# Minibinder variants against an LmbE-like protein

Target, an LmbE-like protein from Cystobacterineae: MQGSALIRDLSRQAFRSALARSARRLDEAELRRPAMVFAPHPDDETLGCGGTILLKRRLDVPVRIVFVTDGSGSHPELLPPEELSKLRAREALEASKLLGVDTSRVHLLGFPDRYLLEHREEAISRVVALLEAHRPEQLFVPYAAGENPDHGSTCLIVHEALRRVNRPVTVLEYAVWSWRYWPNVRRDGALWDPRTWVRNTASTVRGLVRSSAFRTCVNVHEVLAGKRAALARHTSQLERRHGDPRWVTLRDVDGGEFLECFFDGFEFYRRIDFNPRPIS

Starting minibinder: MRKLTEKEKKVLEKMLEILDAHADTDEVWEDEEEKREELQNVKAAIERNPDLLAVLLIFLHDGQDGGPSGEELLNDPDFIELLEDYGVIPRRR

This is the structural model for those sequences.
Amino acid sequence: MQGSALIRDLSRQAFRSALARSARRLDEAELRRPAMVFAPHPDDETLGCGGTILLKRRLDVPVRIVFVTDGSGSHPELLPPEELSKLRAREALEASKLLGVDTSRVHLLGFPDRYLLEHREEAISRVVALLEAHRPEQLFVPYAAGENPDHGSTCLIVHEALRRVNRPVTVLEYAVWSWRYWPNVRRDGALWDPRTWVRNTASTVRGLVRSSAFRTCVNVHEVLAGKRAALARHTSQLERRHGDPRWVTLRDVDGGEFLECFFDGFEFYRRIDFNPRPIS
Amino acid sequence: MRKLTEKEKKVLEKMLEILDAHADTDEVWEDEEEKREELQNVKAAIERNPDLLAVLLIFLHDGQDGGPSGEELLNDPDFIELLEDYGVIPRRR
């Protein structure tokens, strides 16, 4: 079984390559549509959408980035939440500039990390105001299933805001943490559990079903250097602060292979065309 | 646009039949309706993108440590030939 660990280590890239071969490319007309990007935490916008943002900005397309939470929960025992919030806000603004998005088009909503749902109605009202003021034609929104709670809450908040505004828009959902696990291959340690194969295969089937909805993609190969540069501005998420080994970073996830999947040259989306309901 | 071969269709149907027969809904799915929907959805996804079947079979080969229901698929000559065709295991002919 020497090859099984190697196959598992390479499988994320092979899986994403297979999806890219069948996915529909977002064409130039769609790239030219004004967009608003919702990021639950500083870095999500670059991981999920950084290349797409760069490509739109090369075409001089209006893009706004909305950071929903302050990211203050990423290192709770290592830096006071107020200090971490300020650090991540600065990083978010610096990353946005490198993505080509001017500070005047960045919105920091400042909801506390991990507690977004407790502020649901205020967050919905703030998103409604942004949608009404700027009238984007495309929304980039985190995918809800299998992600962290703030991703799910952001997804619900934006969809509720859309229902209230009741205007046609294309929603492009992006995943972050799901790419660590898709297609959800489980390897339980039990050697002679007769149900292990069935459980592992069923979990993989579920992952394939969920990930197969990501049928829209953007080829971002030509802007990967820009995407890397923008992510690098999220220094607190990539580098140990003061060399502290307790300061866990994105580079620690799966020995760094998780992070590298966001630089394979493709960004994937689940497309939803929101259609207004008739006014009764 | 690549289509599933007849051998690939046979292996896919066999895998889905084993899952339908042996996967407890209490462990993975909420009920039999969700299970049927997801099995049909993965079949449709693979028919649209046959390369997903290759990815799935590679993961199943890597993840199998035994069990009677798994052996029915893992020992199937069509399954073994597909793994050889994909280059996952060396040909022995």

All structures and effects described here come from a structure prediction model, and none has been measured in an experiment.

## Binder helices 2 and 3

The binder mutation Glu38→Gln leaves predicted affinity about where it is in the starting design. The model cannot place the starting design reliably on the target, so there are no earlier contacts for comparison. In the mutant, Gln38 on helix 2 only grazes target Val205, Arg206 and Val209. Exchanging the carboxylate for a neutral amide brings no evident benefit, and the starting design remains the current lead.

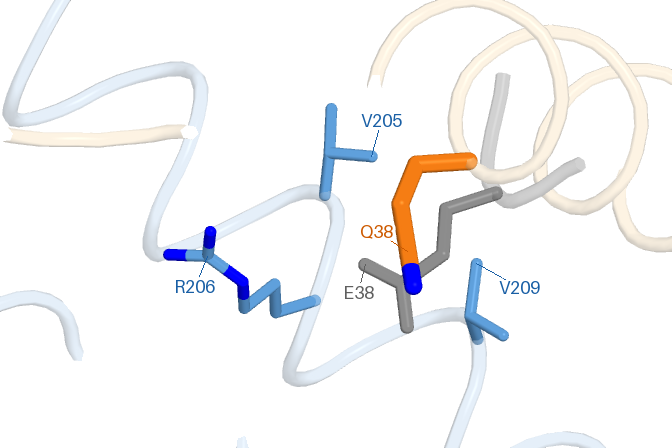
Binder Glu38→Gln, with the old side chain in gray, the new one in orange, and target Val205, Arg206 and Val209 in blue. These views use one predicted model apiece and draw its polar contacts as dashes; the discussion ignores those that don't recur across predictions.

Gln64→Leu, on helix 3, comes out about level with the current lead in the prediction. A polar side chain becomes a hydrophobic one of similar size, but the binding mode is uncertain with either residue. The mutation is not kept.

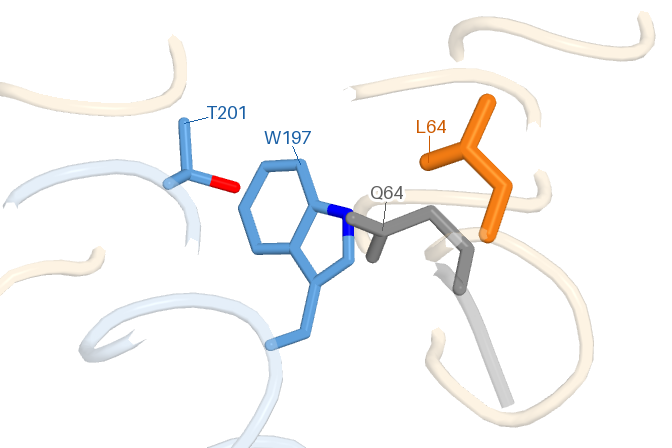
Binder Gln64→Leu, shown with target Trp197 and Thr201.

With Phe59→Ala + Gln64→Arg, predicted affinity is essentially unchanged. Helix 3 loses an aromatic ring and gains a positive charge, and the binder still has no settled position. A tie between two poorly placed designs says little about what either side chain could contribute to a formed interface. Neither mutation is carried forward.

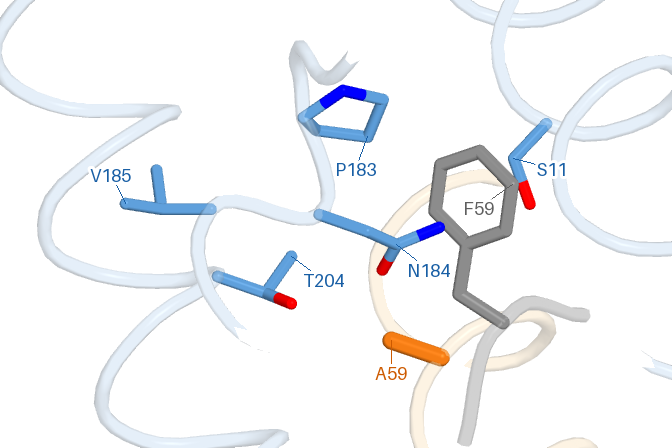
Binder Phe59→Ala, shown with target Ser11, Pro183, Asn184, Val185 and Thr204.

The mutant Phe59→Leu + Gly63→Tyr is predicted to bind about as well as the current lead. It removes a ring from helix 3 and adds another one turn further along. This redistribution of bulk yields no dependable model of the complex, and the lead stays as it is.

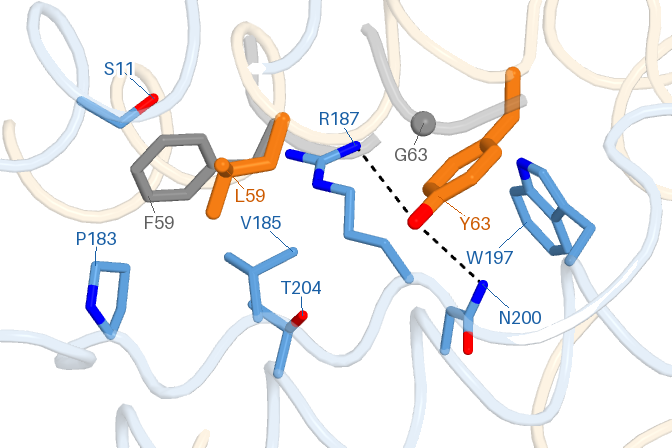
Binder Phe59→Leu + Gly63→Tyr, shown with target Ser11, Pro183, Val185, Arg187, Trp197, Asn200 and Thr204.

Lys35→Gln + Glu38→Phe comes out behind in the prediction. Two charged residues of helix 2 give way to an amide and an aromatic ring. Since neither the mutant nor the lead is docked with any certainty, contacts cannot explain the decline, and it cannot be assigned to one mutation. Both are set aside.

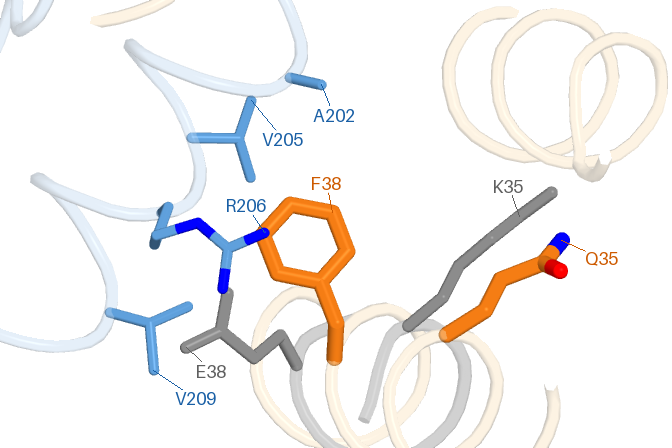
Binder Lys35→Gln + Glu38→Phe, shown with target Ala202, Val205, Arg206 and Val209.

With Leu60→Phe, on helix 3, predicted affinity rises sharply. The leucine version has no reliable placement, whereas the mutant adopts a defined one in which Phe60 rests against target Trp197 and Thr201. These residues lie one turn apart on a target helix, offering an indole ring and a threonine methyl group. A broad, flat phenyl ring plausibly covers this surface better than a branched leucine and so helps to anchor the binder. The mutant becomes the current lead.

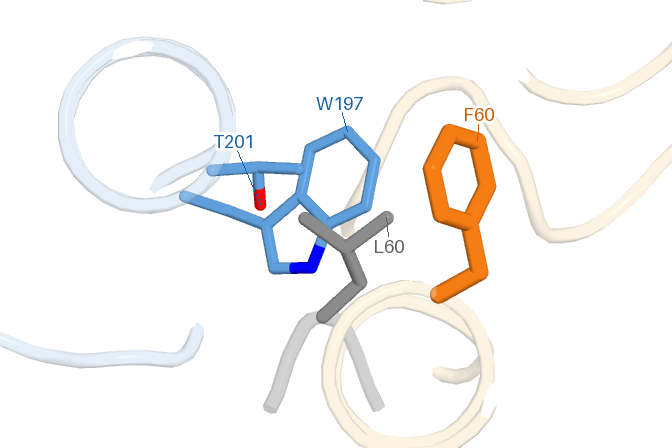
Binder Leu60→Phe, shown with target Trp197 and Thr201.

Asn41→Phe, on helix 2, is predicted to bind far worse than the Phe60 lead. Asn41 lies against target Val209, and with phenylalanine in its place the model loses a clear binding mode. A valine neighbor might seem to invite a hydrophobic partner, but the ring is probably too large for the space available. Asn41 is retained.

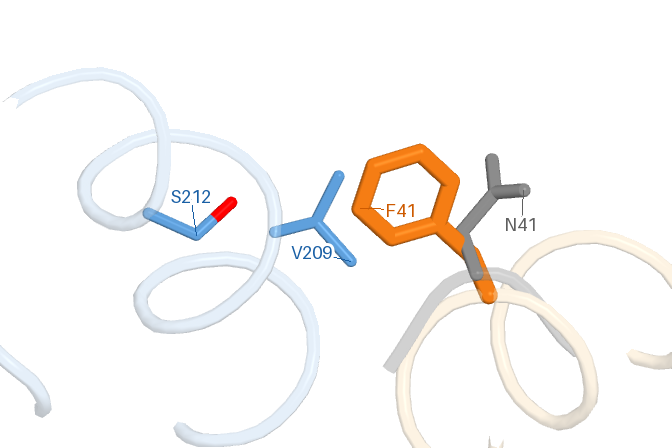
Binder Asn41→Phe, shown with target Val209 and Ser212.

For Leu52→Pro, predicted affinity falls steeply. Leu52, on helix 3, makes nonpolar contact with target Phe15 and Ala18, while the proline mutant cannot be positioned with confidence. Proline has less reach than leucine and lacks the backbone amide hydrogen, so lost packing and a disturbed helix may both contribute. The lead keeps Leu52.

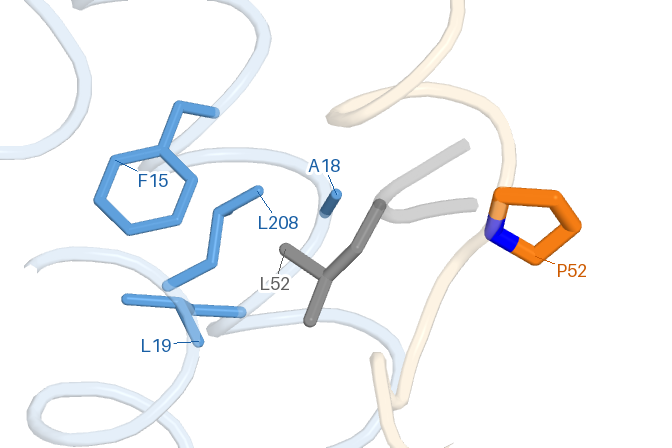
Binder Leu52→Pro, shown with target Phe15, Ala18, Leu19 and Leu208.

## The binder's His22 loop and helical contacts

His22→Val comes out far behind the current lead in the prediction. The loop histidine only brushes target Val198, and valine makes fuller contact with it. Elsewhere, however, binder Pro68 loses its own contact with Val198, and binder Arg48 comes to lie against target Arg215, a residue of like charge. These shifts may outweigh the local gain, although they do not clearly account for so large a drop. His22 stays.

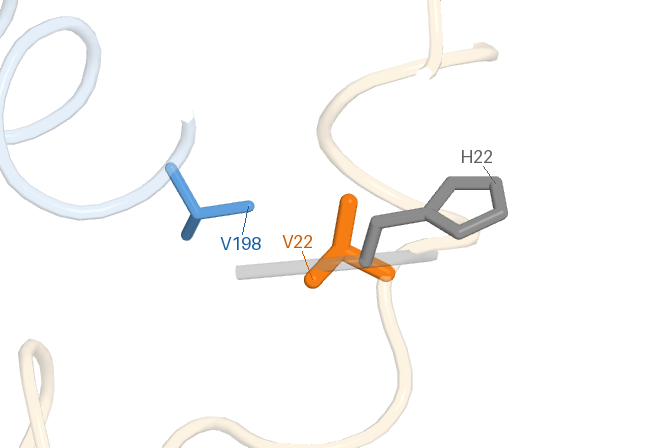
Binder His22→Val, shown with target Val198.

The mutant Glu38→Pro + Leu52→Met is predicted to bind much worse. In the lead, Glu38 forms a salt bridge with target Arg206, and Leu52 sits against target Phe15 and Ala18. The mutant has no well-defined position on the target. Proline removes the charge and may distort helix 2, while methionine is more flexible than leucine and may fit less snugly. The proline is a natural suspect, but the two effects are not separated, and neither mutation is kept.

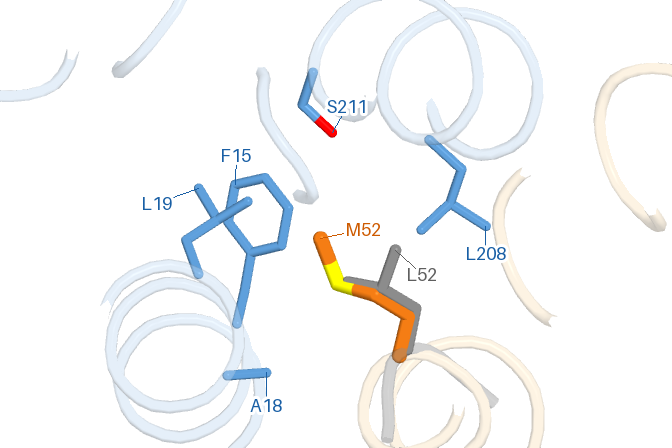
Binder Leu52→Met, shown with target Phe15, Ala18, Leu19, Leu208 and Ser211.

Asp62→Ala, on helix 3, comes out ahead in the prediction. Both residues contact target Ile7, so the partner is the same and the chemistry differs. A carboxylate beside an isoleucine gives up some hydration without gaining a polar partner, whereas alanine is nonpolar and also favors a helix. Either property could explain the gain, which comes even though binder Val55 loses contact with target Leu208. The current lead now carries Phe60 and Ala62.

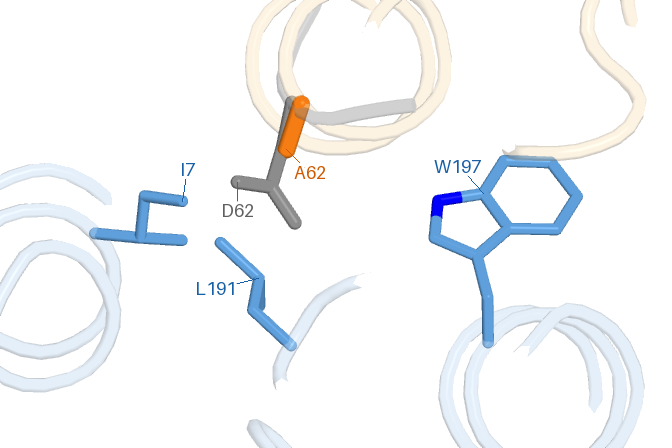
Binder Asp62→Ala, shown with target Ile7, Leu191 and Trp197.

With Leu19→Asn, on helix 1, predicted affinity falls by a wide margin. Binder Leu19 nestles against target Thr201 and Ala202, next to the patch that Phe60 covers, and the asparagine mutant is no longer reliably docked. The shorter, polar side chain probably cannot replace this hydrophobic packing and would be costly to bury. Leu19 remains in the lead.

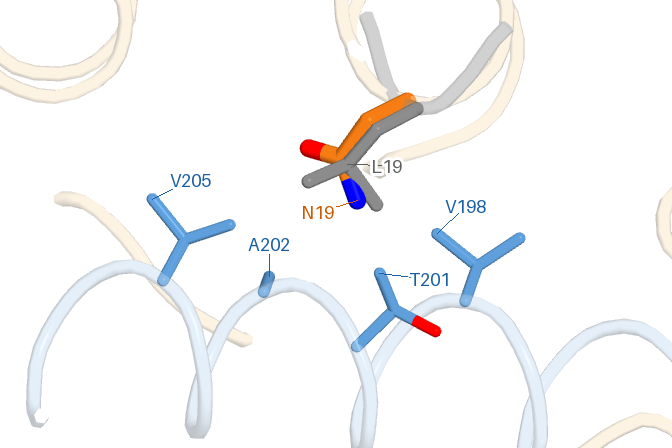
Binder Leu19→Asn, shown with target Val198, Thr201, Ala202 and Val205.

## Helix 1 and the loops flanking binder helix 3

Asn49→Thr is predicted to bind worse than the current lead. Asn49, in the loop before helix 3, hydrogen-bonds to the backbone of target Ala18 and to target Ser22, against which it also rests. Thr49 makes neither bond and has only glancing contact with target Ala18, Ser22 and Arg215. Threonine is polar too, but its short, branched side chain apparently lacks the reach and geometry of the amide. The mutation is dropped.

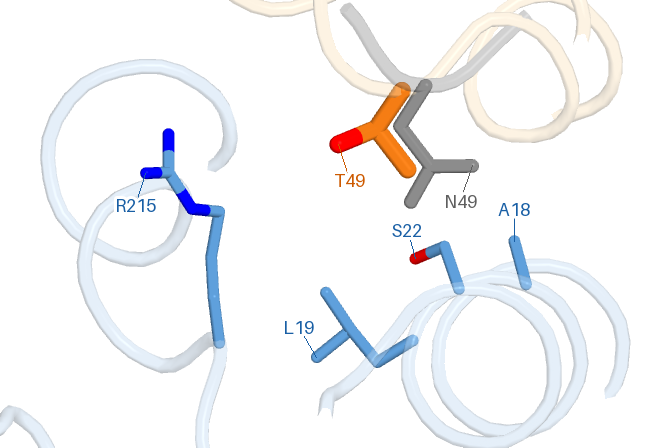
Binder Asn49→Thr, shown with target Ala18, Leu19, Ser22 and Arg215.

For Ala21→Gly + Pro68→Leu, predicted affinity rises. Position 21, on helix 1, has no persistent contact with the target as either alanine or glycine. In the loop after helix 3, Pro68 contacts target Trp197, and Leu68 keeps that contact while also reaching target Pro194. Packing is gained elsewhere as well: binder His22 with target Val198, binder Trp29 with target Val205, and binder Leu52 with target Leu208. The longer leucine plausibly covers more of the nonpolar surface around Trp197, but glycine could also help by letting the adjoining loop settle. The gain belongs to the pair, and both mutations are carried forward.

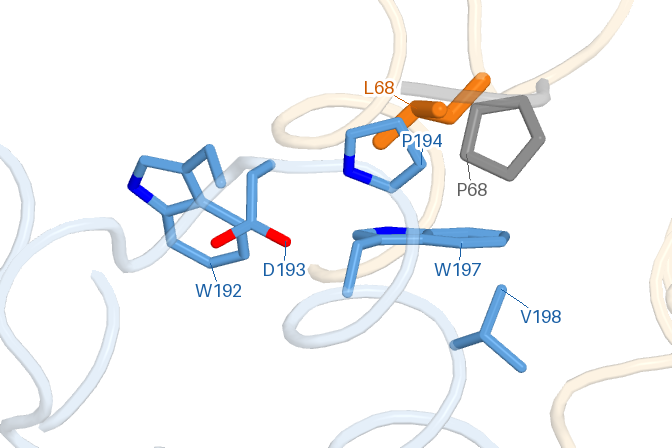
Binder Pro68→Leu, shown with target Trp192, Asp193, Pro194, Trp197 and Val198.

## The interface as a whole

The best design in the series is Ala21→Gly + Leu60→Phe + Asp62→Ala + Pro68→Leu. It is predicted to bind far better than the starting design, and its interface is modelled with confidence.

Final minibinder: MRKLTEKEKKVLEKMLEILDGHADTDEVWEDEEEKREELQNVKAAIERNPDLLAVLLIFFHAGQDGGLSGEELLNDPDFIELLEDYGVIPRRR

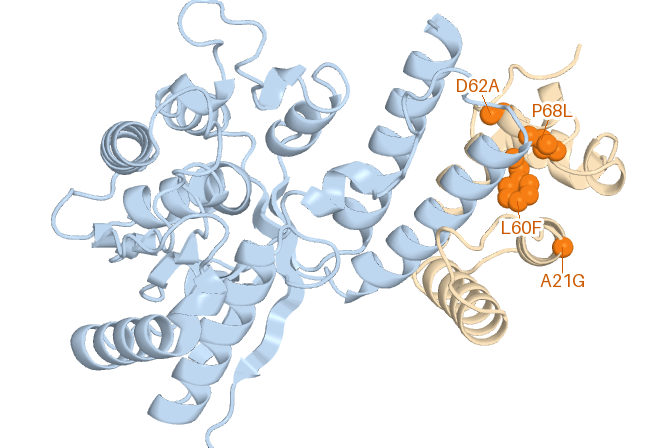
The whole final complex, with the target in pale blue, the binder in pale orange, and the side chains that differ from the start as orange spheres.

The predictions favor a binder that covers the nonpolar face of the target helix running from Pro194 to Val209. The clearest preference is for phenylalanine over leucine at binder position 60, against target Trp197. Binder Leu68, favored together with Gly21, extends this patch to target Pro194, and binder Leu19 supplies a hydrophobic partner for target Thr201. Binder Phe59 lies among target Pro183, Val185, Asn200, Thr201 and Thr204, although it is varied only in designs of uncertain placement, so its contribution is unresolved. Binder Leu52 links target Leu208 to Ala18 on a second helix, along which binder Val55 and Ile58 also lie. At binder position 62, alanine is preferred to aspartate.

Around this core, the predictions favor polar side chains that match their partners. Binder Asn49 provides an amide that reaches the backbone of target Ala18, and the compact Asn41 suits the site beside target Val209. Acidic binder residues meet the target's arginines, Glu27 with Arg199, Glu34 and Glu38 with Arg206, and Asp51 with Arg21, though no mutant isolates the value of these salt bridges in the formed interface.

On the binder, the predictions disfavor an aromatic ring at position 41, a short polar residue at 19, valine at 22, threonine at 49, and proline at 52 and possibly at 38. Added hydrophobicity is favored only at some sites, apparently those where the new side chain fits without upsetting the rest of the interface.